Scientist: What surface does this minibinder cover on the lysozyme inhibitor LprI-like N-terminal domain-containing protein from Burkholderia stagnalis?

The target is: MPIASAQQKVDPIEAQANACLAAPAGQTTSGMIACSHQAYVAYDKRMNEVYQRVMRSADPQTRELIRQAQRQWLAYRDAQRKADNGPWRADRGSIASVDIEALNVDAIRARIQELDYYAR

The starting binder is: SVEERYDVLMADGGNYDRNYAYLSRQSIEQLRALRALIERKIREVQERGERERARQRRRGEEPRPPLRLIVQYYVLKVILKVTLDVLRAKLS

The two are predicted to dock like this:
Amino acid sequence: MPIASAQQKVDPIEAQANACLAAPAGQTTSGMIACSHQAYVAYDKRMNEVYQRVMRSADPQTRELIRQAQRQWLAYRDAQRKADNGPWRADRGSIASVDIEALNVDAIRARIQELDYYAR
Amino acid sequence: SVEERYDVLMADGGNYDRNYAYLSRQSIEQLRALRALIERKIREVQERGERERARQRRRGEEPRPPLRLIVQYYVLKVILKVTLDVLRAKLS
Repeated sequence: MPIASAQQKVDPIEAQANACLAAPAGQTTSGMIACSHQAYVAYDKRMNEVYQRVMRSADPQTRELIRQAQRQWLAYRDAQRKADNGPWRADRGSIASVDIEALNVDAIRARIQELDYYAR
Repeated sequence: SVEERYDVLMADGGNYDRNYAYLSRQSIEQLRALRALIERKIREVQERGERERARQRRRGEEPRPPLRLIVQYYVLKVILKVTLDVLRAKLS
């Protein structure tokens, strides 16, 4: 009977974001925004790394299709950000900023999972 | 209304001193209703997180709670703390 000392893989980006939010400094509005932004930057780096792995491993036709898909995803992200910072935002409180930062992180995490499927 | 008080807290949920001053002007009855509302919303966020993790497992994905749910949980805990602190002060 194999002894599977299966250590749960801990995603260091997720762990750091959770630790940041749990700390006293992360429990202010500005702190929550900062914690989420740090996670966003780290996940953006990971998304680019996973994308490059797809470009190194996929056949030429798949590479072009995924490159085109990634362009559209980035354009969507940029357009959504303009909407988030547009007139809708003007009469919202600081909690809206916290929510938007967290939503942006969740969107990148979801995109990384999609790309990672192709990088295997 | 209790919803209006909740909305005031959520507008700047991390500002303990401002929220303390605001809540100090409310009655014990109003604060108890607000506490109950906040506690219910915490349970709802926890339940949504559990449903999301179960869905991820069914799809063979690593179960990771969305960051938005984690943030919502901490915001609710922060406004619960200030509400309880004001209640304790009024009841002492």

Colleague: A mostly helical face, with hydrophobic side chains bordered by charged ones. The binder meets it with helix 4, the preceding loop, and the end of helix 1 with its following loop. All structures and binding outcomes here are computed by a model, not measured. Each mutant is built on and compared with the reference, the best design so far.

Scientist: What does D12Y do?

Colleague: The binder's loop residue Asp12 hydrogen-bonds to target Ser94. Predicted affinity is about unchanged. Tyrosine finds no steady partner and binder Ala11 also loses its bond to Ser94, though binder Met10 gains contact with target Ile95, perhaps compensating.

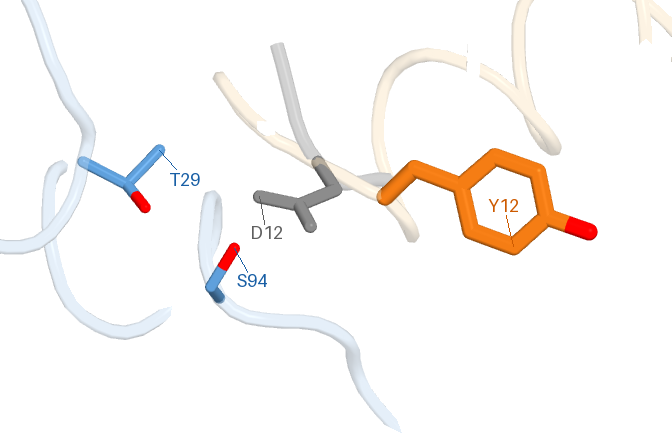
D12Y near target Thr29 and Ser94, with the old side chain gray, the new one orange and target residues blue. These views use one predicted model apiece and draw its polar contacts as dashes; some don't hold up in repeat predictions, and the text doesn't count them.

Scientist: And V78E, in helix 4?

Colleague: Val78 grazes target Gln27 and Met32. This mutant underperforms in silico. It has no reliable pose, so a penalty for placing charge beside methionine is only a guess.

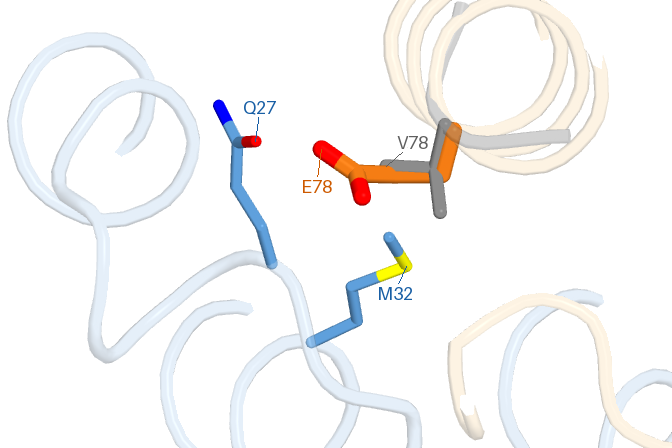
V78E with target Gln27 and Met32.

Scientist: What about E62S?

Colleague: Glu62, in a loop, brushes target Gln8 and Lys9. The calculation has no real preference. Serine still skims Gln8, suggesting a peripheral position.

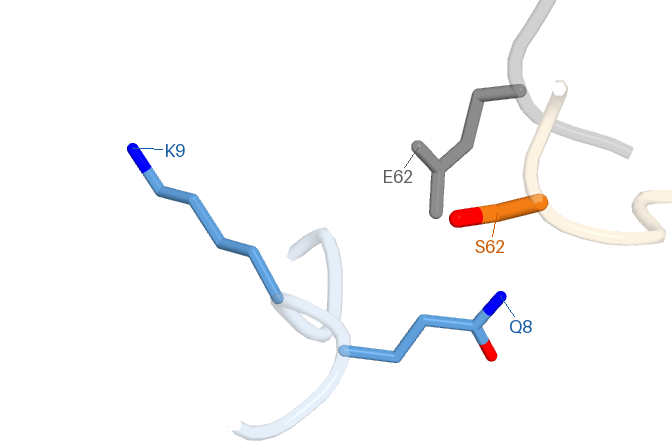
E62S with target Gln8 and Lys9.

Scientist: How does V78T fare?

Colleague: It replaces the same valine at the edge of target Gln27 and Met32. It scores about level with the reference, but its pose is uncertain, so threonine's fit remains doubtful.

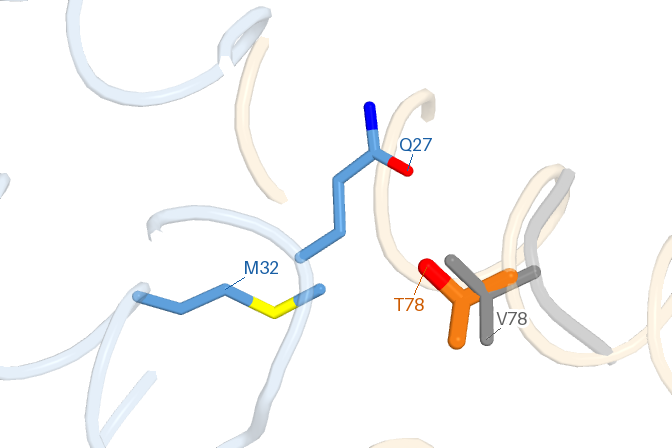
V78T with target Gln27 and Met32.

Scientist: What happens with L67F?

Colleague: Leu67, in helix 4, rests against target Ser36, Ala102 and Val105, its backbone hydrogen-bonded to Asp106. Predicted affinity increases greatly, and this becomes the reference. Phenylalanine keeps those contacts and reaches target Ala17 and Ala39, probably filling a hollow that such small residues leave. Binder Tyr74 also gains a hydrogen bond to target Asn18.

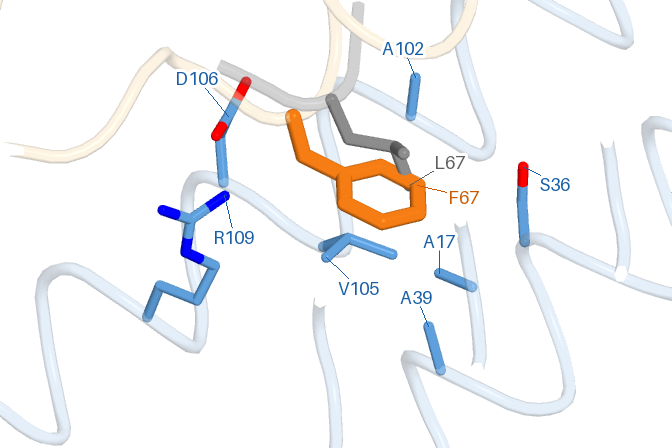
L67F among target Ala17, Ser36, Ala39, Ala102 and Val105.

Scientist: And G14Q?

Colleague: Gly14, in the loop after helix 1, makes a backbone hydrogen bond to target Thr29. The mutant is strongly disfavored by the calculation. Glutamine bonds to Thr29 and touches target Gln27, Thr28 and Met32, but binder Ala11 loses its backbone bonds to target Ser94 and Ile95. Making room for a side chain may displace the loop.

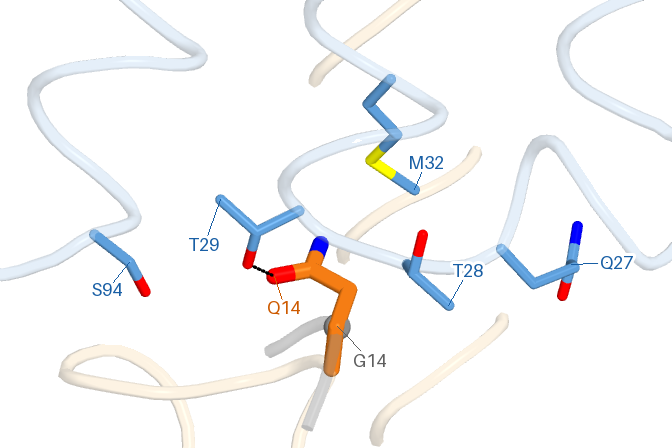
G14Q with target Gln27, Thr28, Thr29 and Met32.

Scientist: What about G13P, next door?

Colleague: Gly13 has no lasting contact with the target. The mutant is superior by the score and is carried forward. Proline and binder Met10 both settle against target Ile95, although Ala11 loses its bond there. The compact ring plausibly adds hydrophobic contact while stiffening the loop.

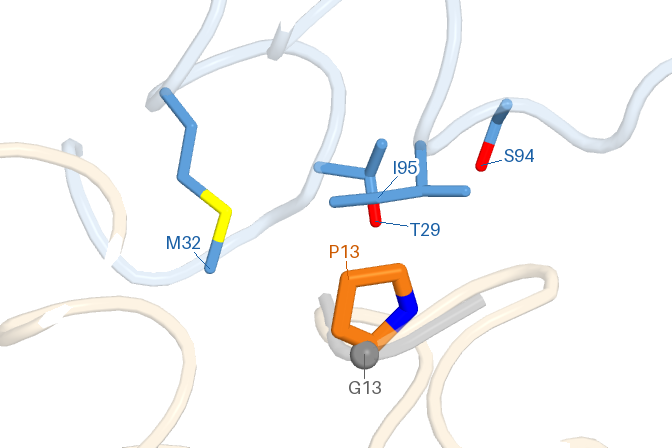
G13P near target Thr29, Met32, Ser94 and Ile95.

Scientist: And P13W?

Colleague: It replaces the proline lying on target Ile95. This is expected to be a much weaker binder. Tryptophan spreads over target Gln27, Thr28, Thr29, Met32 and Ile95, but binder Ala11 and Asp12 lose their hydrogen bonds to the target. Its bulk probably pries the loop out of position.

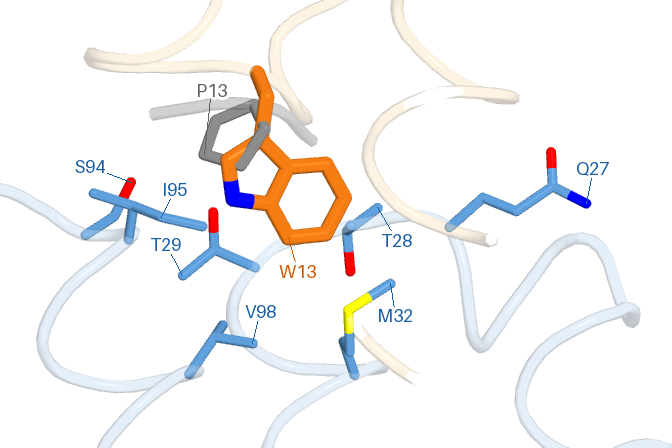
P13W with target Gln27, Thr28, Thr29, Met32 and Ile95.

Scientist: What does F67P do?

Colleague: Phe67 occupies the alanine-lined hollow and bonds through its backbone to target Asp106. Predicted affinity decreases. The binder adopts a different pose, with proline against target Leu65 and Tyr118. Proline lacks both the aromatic ring and a backbone NH, which may explain the move.

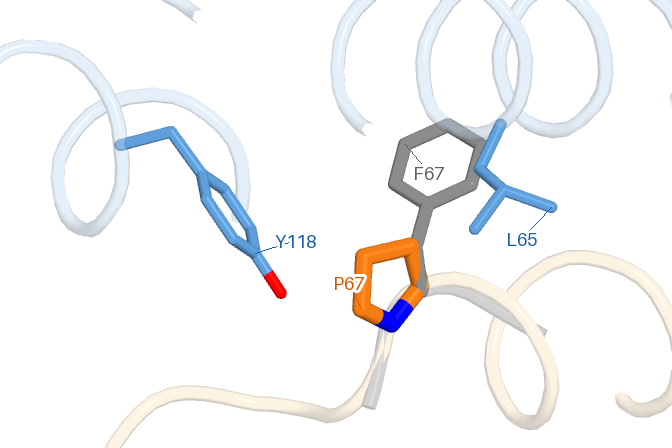
F67P by target Leu65 and Tyr118, with the old binder laid onto the new pose.

Scientist: How about Y73N?

Colleague: Tyr73, in helix 4, leans on target Met1, Pro2 and Ile3. The score hardly moves. Asparagine holds no steady contact, so this packing against the target's N-terminus seems dispensable.

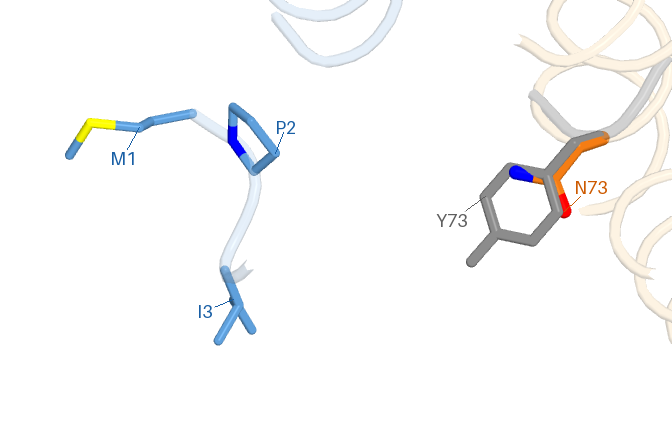
Y73N with target Met1, Pro2 and Ile3.

Scientist: And F67K/I70G/Y73F together?

Colleague: Along helix 4, Phe67 fills the hollow, Ile70 touches target Glu14, and Tyr73 meets the target's N-terminus. The mutant is far inferior by the score, and no dependable pose emerges. Lysine may bury a charge and glycine may loosen the helix, but the effects cannot be separated.

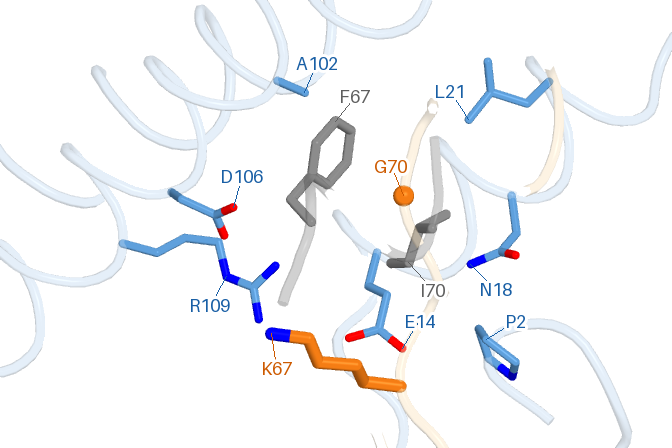
F67K and I70G laid onto the earlier pose, near target Glu14, Leu21, Ala102 and Asp106.

Scientist: What comes of P65T?

Colleague: Pro65, in the loop before helix 4, contacts target Glu14 and makes a backbone hydrogen bond to Arg109. The mutant outperforms the reference in silico and replaces it. Threonine keeps that bond, lies against target Ile3 and hydrogen-bonds to its backbone, which proline's side chain cannot do. Binder Gln46 also bonds to the backbone of target Met1, so these polar links may explain the gain.

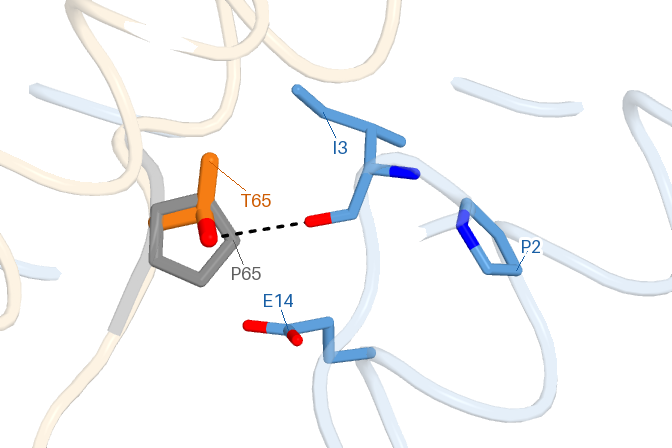
P65T with target Pro2, Ile3 and Glu14.

Scientist: What about F67M/Y74M/V75W?

Colleague: Phe67 sits in the hollow, Tyr74 contacts target Asn18, Leu21 and Ala22, and Val75 meets target Met32 and Ile95. Predicted affinity decreases sharply. Met67 misses target Ala17 and Ala39, and Met74 retains only Leu21, while Trp75 adds target Thr29 and Val98. Binder Arg68 loses its salt bridge to target Asp106. Lost aromatic packing and crowding by tryptophan could both contribute.

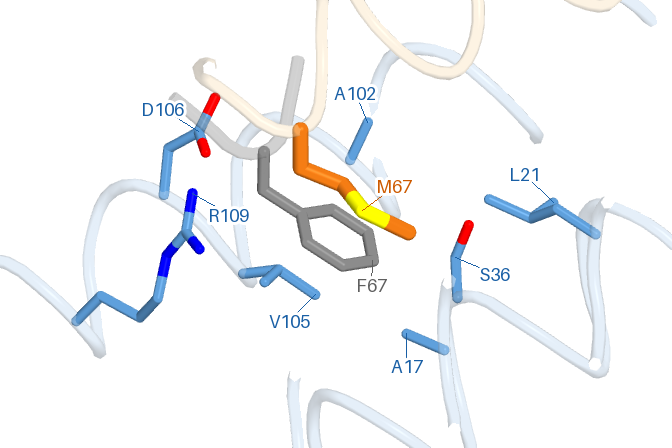
F67M with target Ala17, Leu21, Ser36, Ala102 and Val105.

Scientist: And A11S/G14L/R64W?

Colleague: Ala11 and Gly14 make backbone bonds to target Ser94 and Thr29, respectively, while loop residue Arg64 lies against the like-charged target Arg109. The calculation disfavors this mutant. Trp64 contacts target Arg109 and Gln113, and Leu14 covers target Thr28, Thr29 and Met32, but Ser11 disengages and binder Asp12 loses its hydrogen bonds. That resembles the loop disturbance in G14Q, though no edit is isolated here.

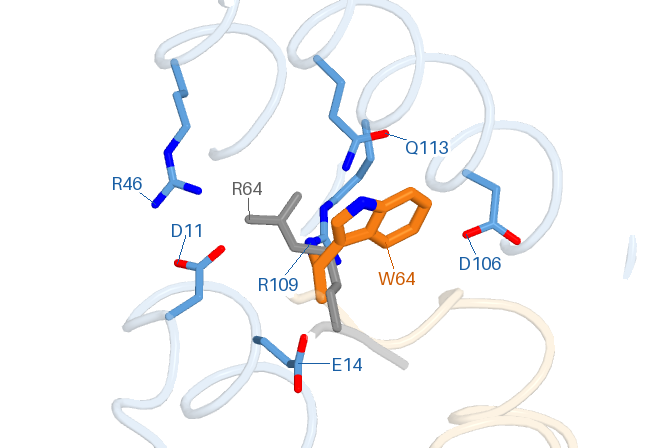
R64W near target Arg46, Arg109 and Gln113.

Scientist: How does M10F/Q72R/L84E fare?

Colleague: Met10, in helix 1, touches target Ile95; Gln72 and Leu84, in helix 4, have no steady target partners. This is expected to be a stronger binder and becomes the reference. Phe10 stays on Ile95, Arg72 forms a salt bridge with target Asp99, and Glu84 remains out of contact. Binder Ala11 regains its bond to Ile95, while Asp12 and Gly14 lose theirs to target Thr29. The charge pair is a plausible contributor, but the credit belongs to the set.

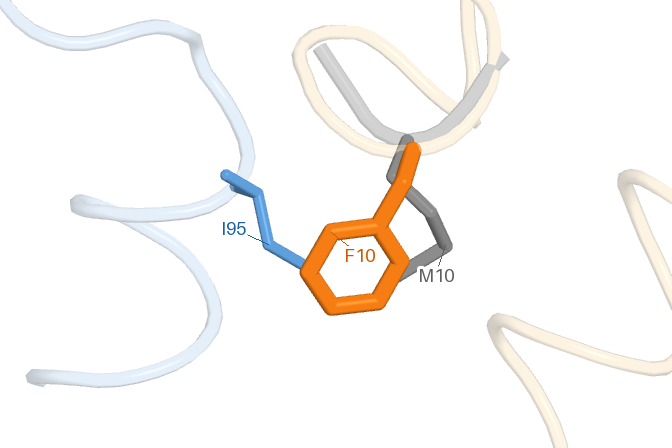
M10F with target Ile95.

Scientist: What does E62Q do?

Colleague: Glu62 only brushes target Lys9. Predicted affinity stays about the same. Glutamine makes the same glancing contact, so the negative charge appears unimportant.

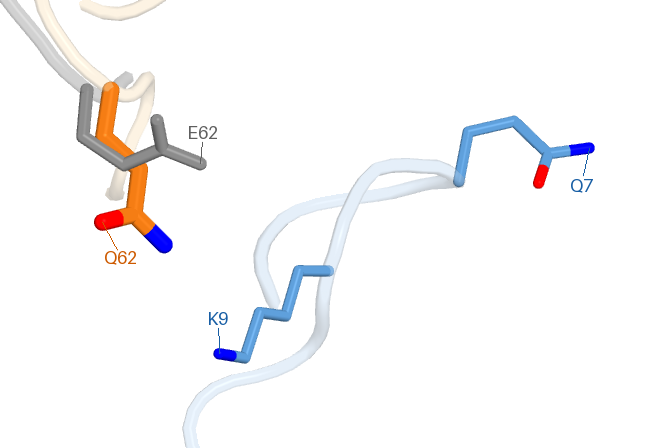
E62Q with target Gln7 and Lys9.

Scientist: And Y74F?

Colleague: Tyr74 hydrogen-bonds to target Asn18 and lies across Asn18, Leu21 and Ala22. The two designs roughly tie in silico, so the reference stands. Phenylalanine keeps the packing without the bond, suggesting that the ring matters more than the hydroxyl.

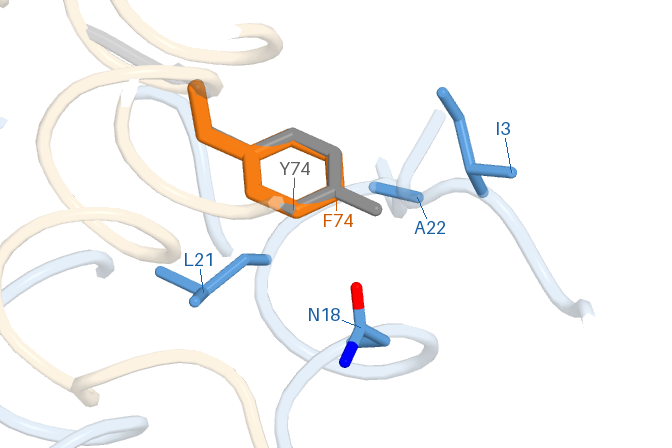
Y74F with target Asn18, Leu21 and Ala22.

Scientist: Which design ranks highest overall?

Colleague: The one carrying M10F/G13P/P65T/L67F/Q72R/L84E. It is far superior to the start by the score, with a confidently predicted interface.

Its sequence is: SVEERYDVLFADPGNYDRNYAYLSRQSIEQLRALRALIERKIREVQERGERERARQRRRGEEPRTPFRLIVRYYVLKVILKVTEDVLRAKLS

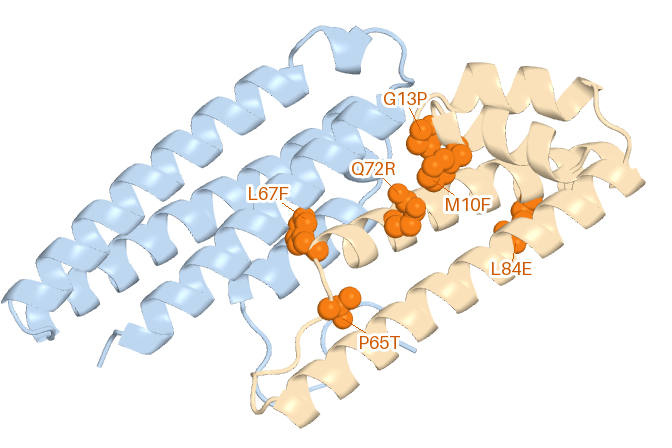
The final complex, with the target pale blue, the binder pale orange and side chains that differ from the start as orange spheres.

Scientist: So what does this target want from a binder?

Colleague: The predictions most clearly favor phenylalanine at binder position 67, between target Ala17, Ser36, Ala39, Ala102 and Val105. Further along helix 4, either tyrosine or phenylalanine suits position 74, and the best design keeps a compact Val75 against target Met32 and Ile95. Its Arg68 and Arg72 pair with target Asp106 and Asp99, and threonine at 65 supplies a hydrogen bond to the backbone of target Ile3.

Around target Ser94 and Ile95, the predictions favor a close-fitting binder backbone: a hydrophobic residue at 10, backbone hydrogen bonds from Ala11, proline at 13 and glycine at 14. Binder positions 12, 62 and 73 tolerate the single edits tried. The calculations argue against giving up the ring at 67, placing glutamate at 78, or adding bulk at 13 or 14, where a larger side chain touches more of the target yet appears to unseat its neighbors.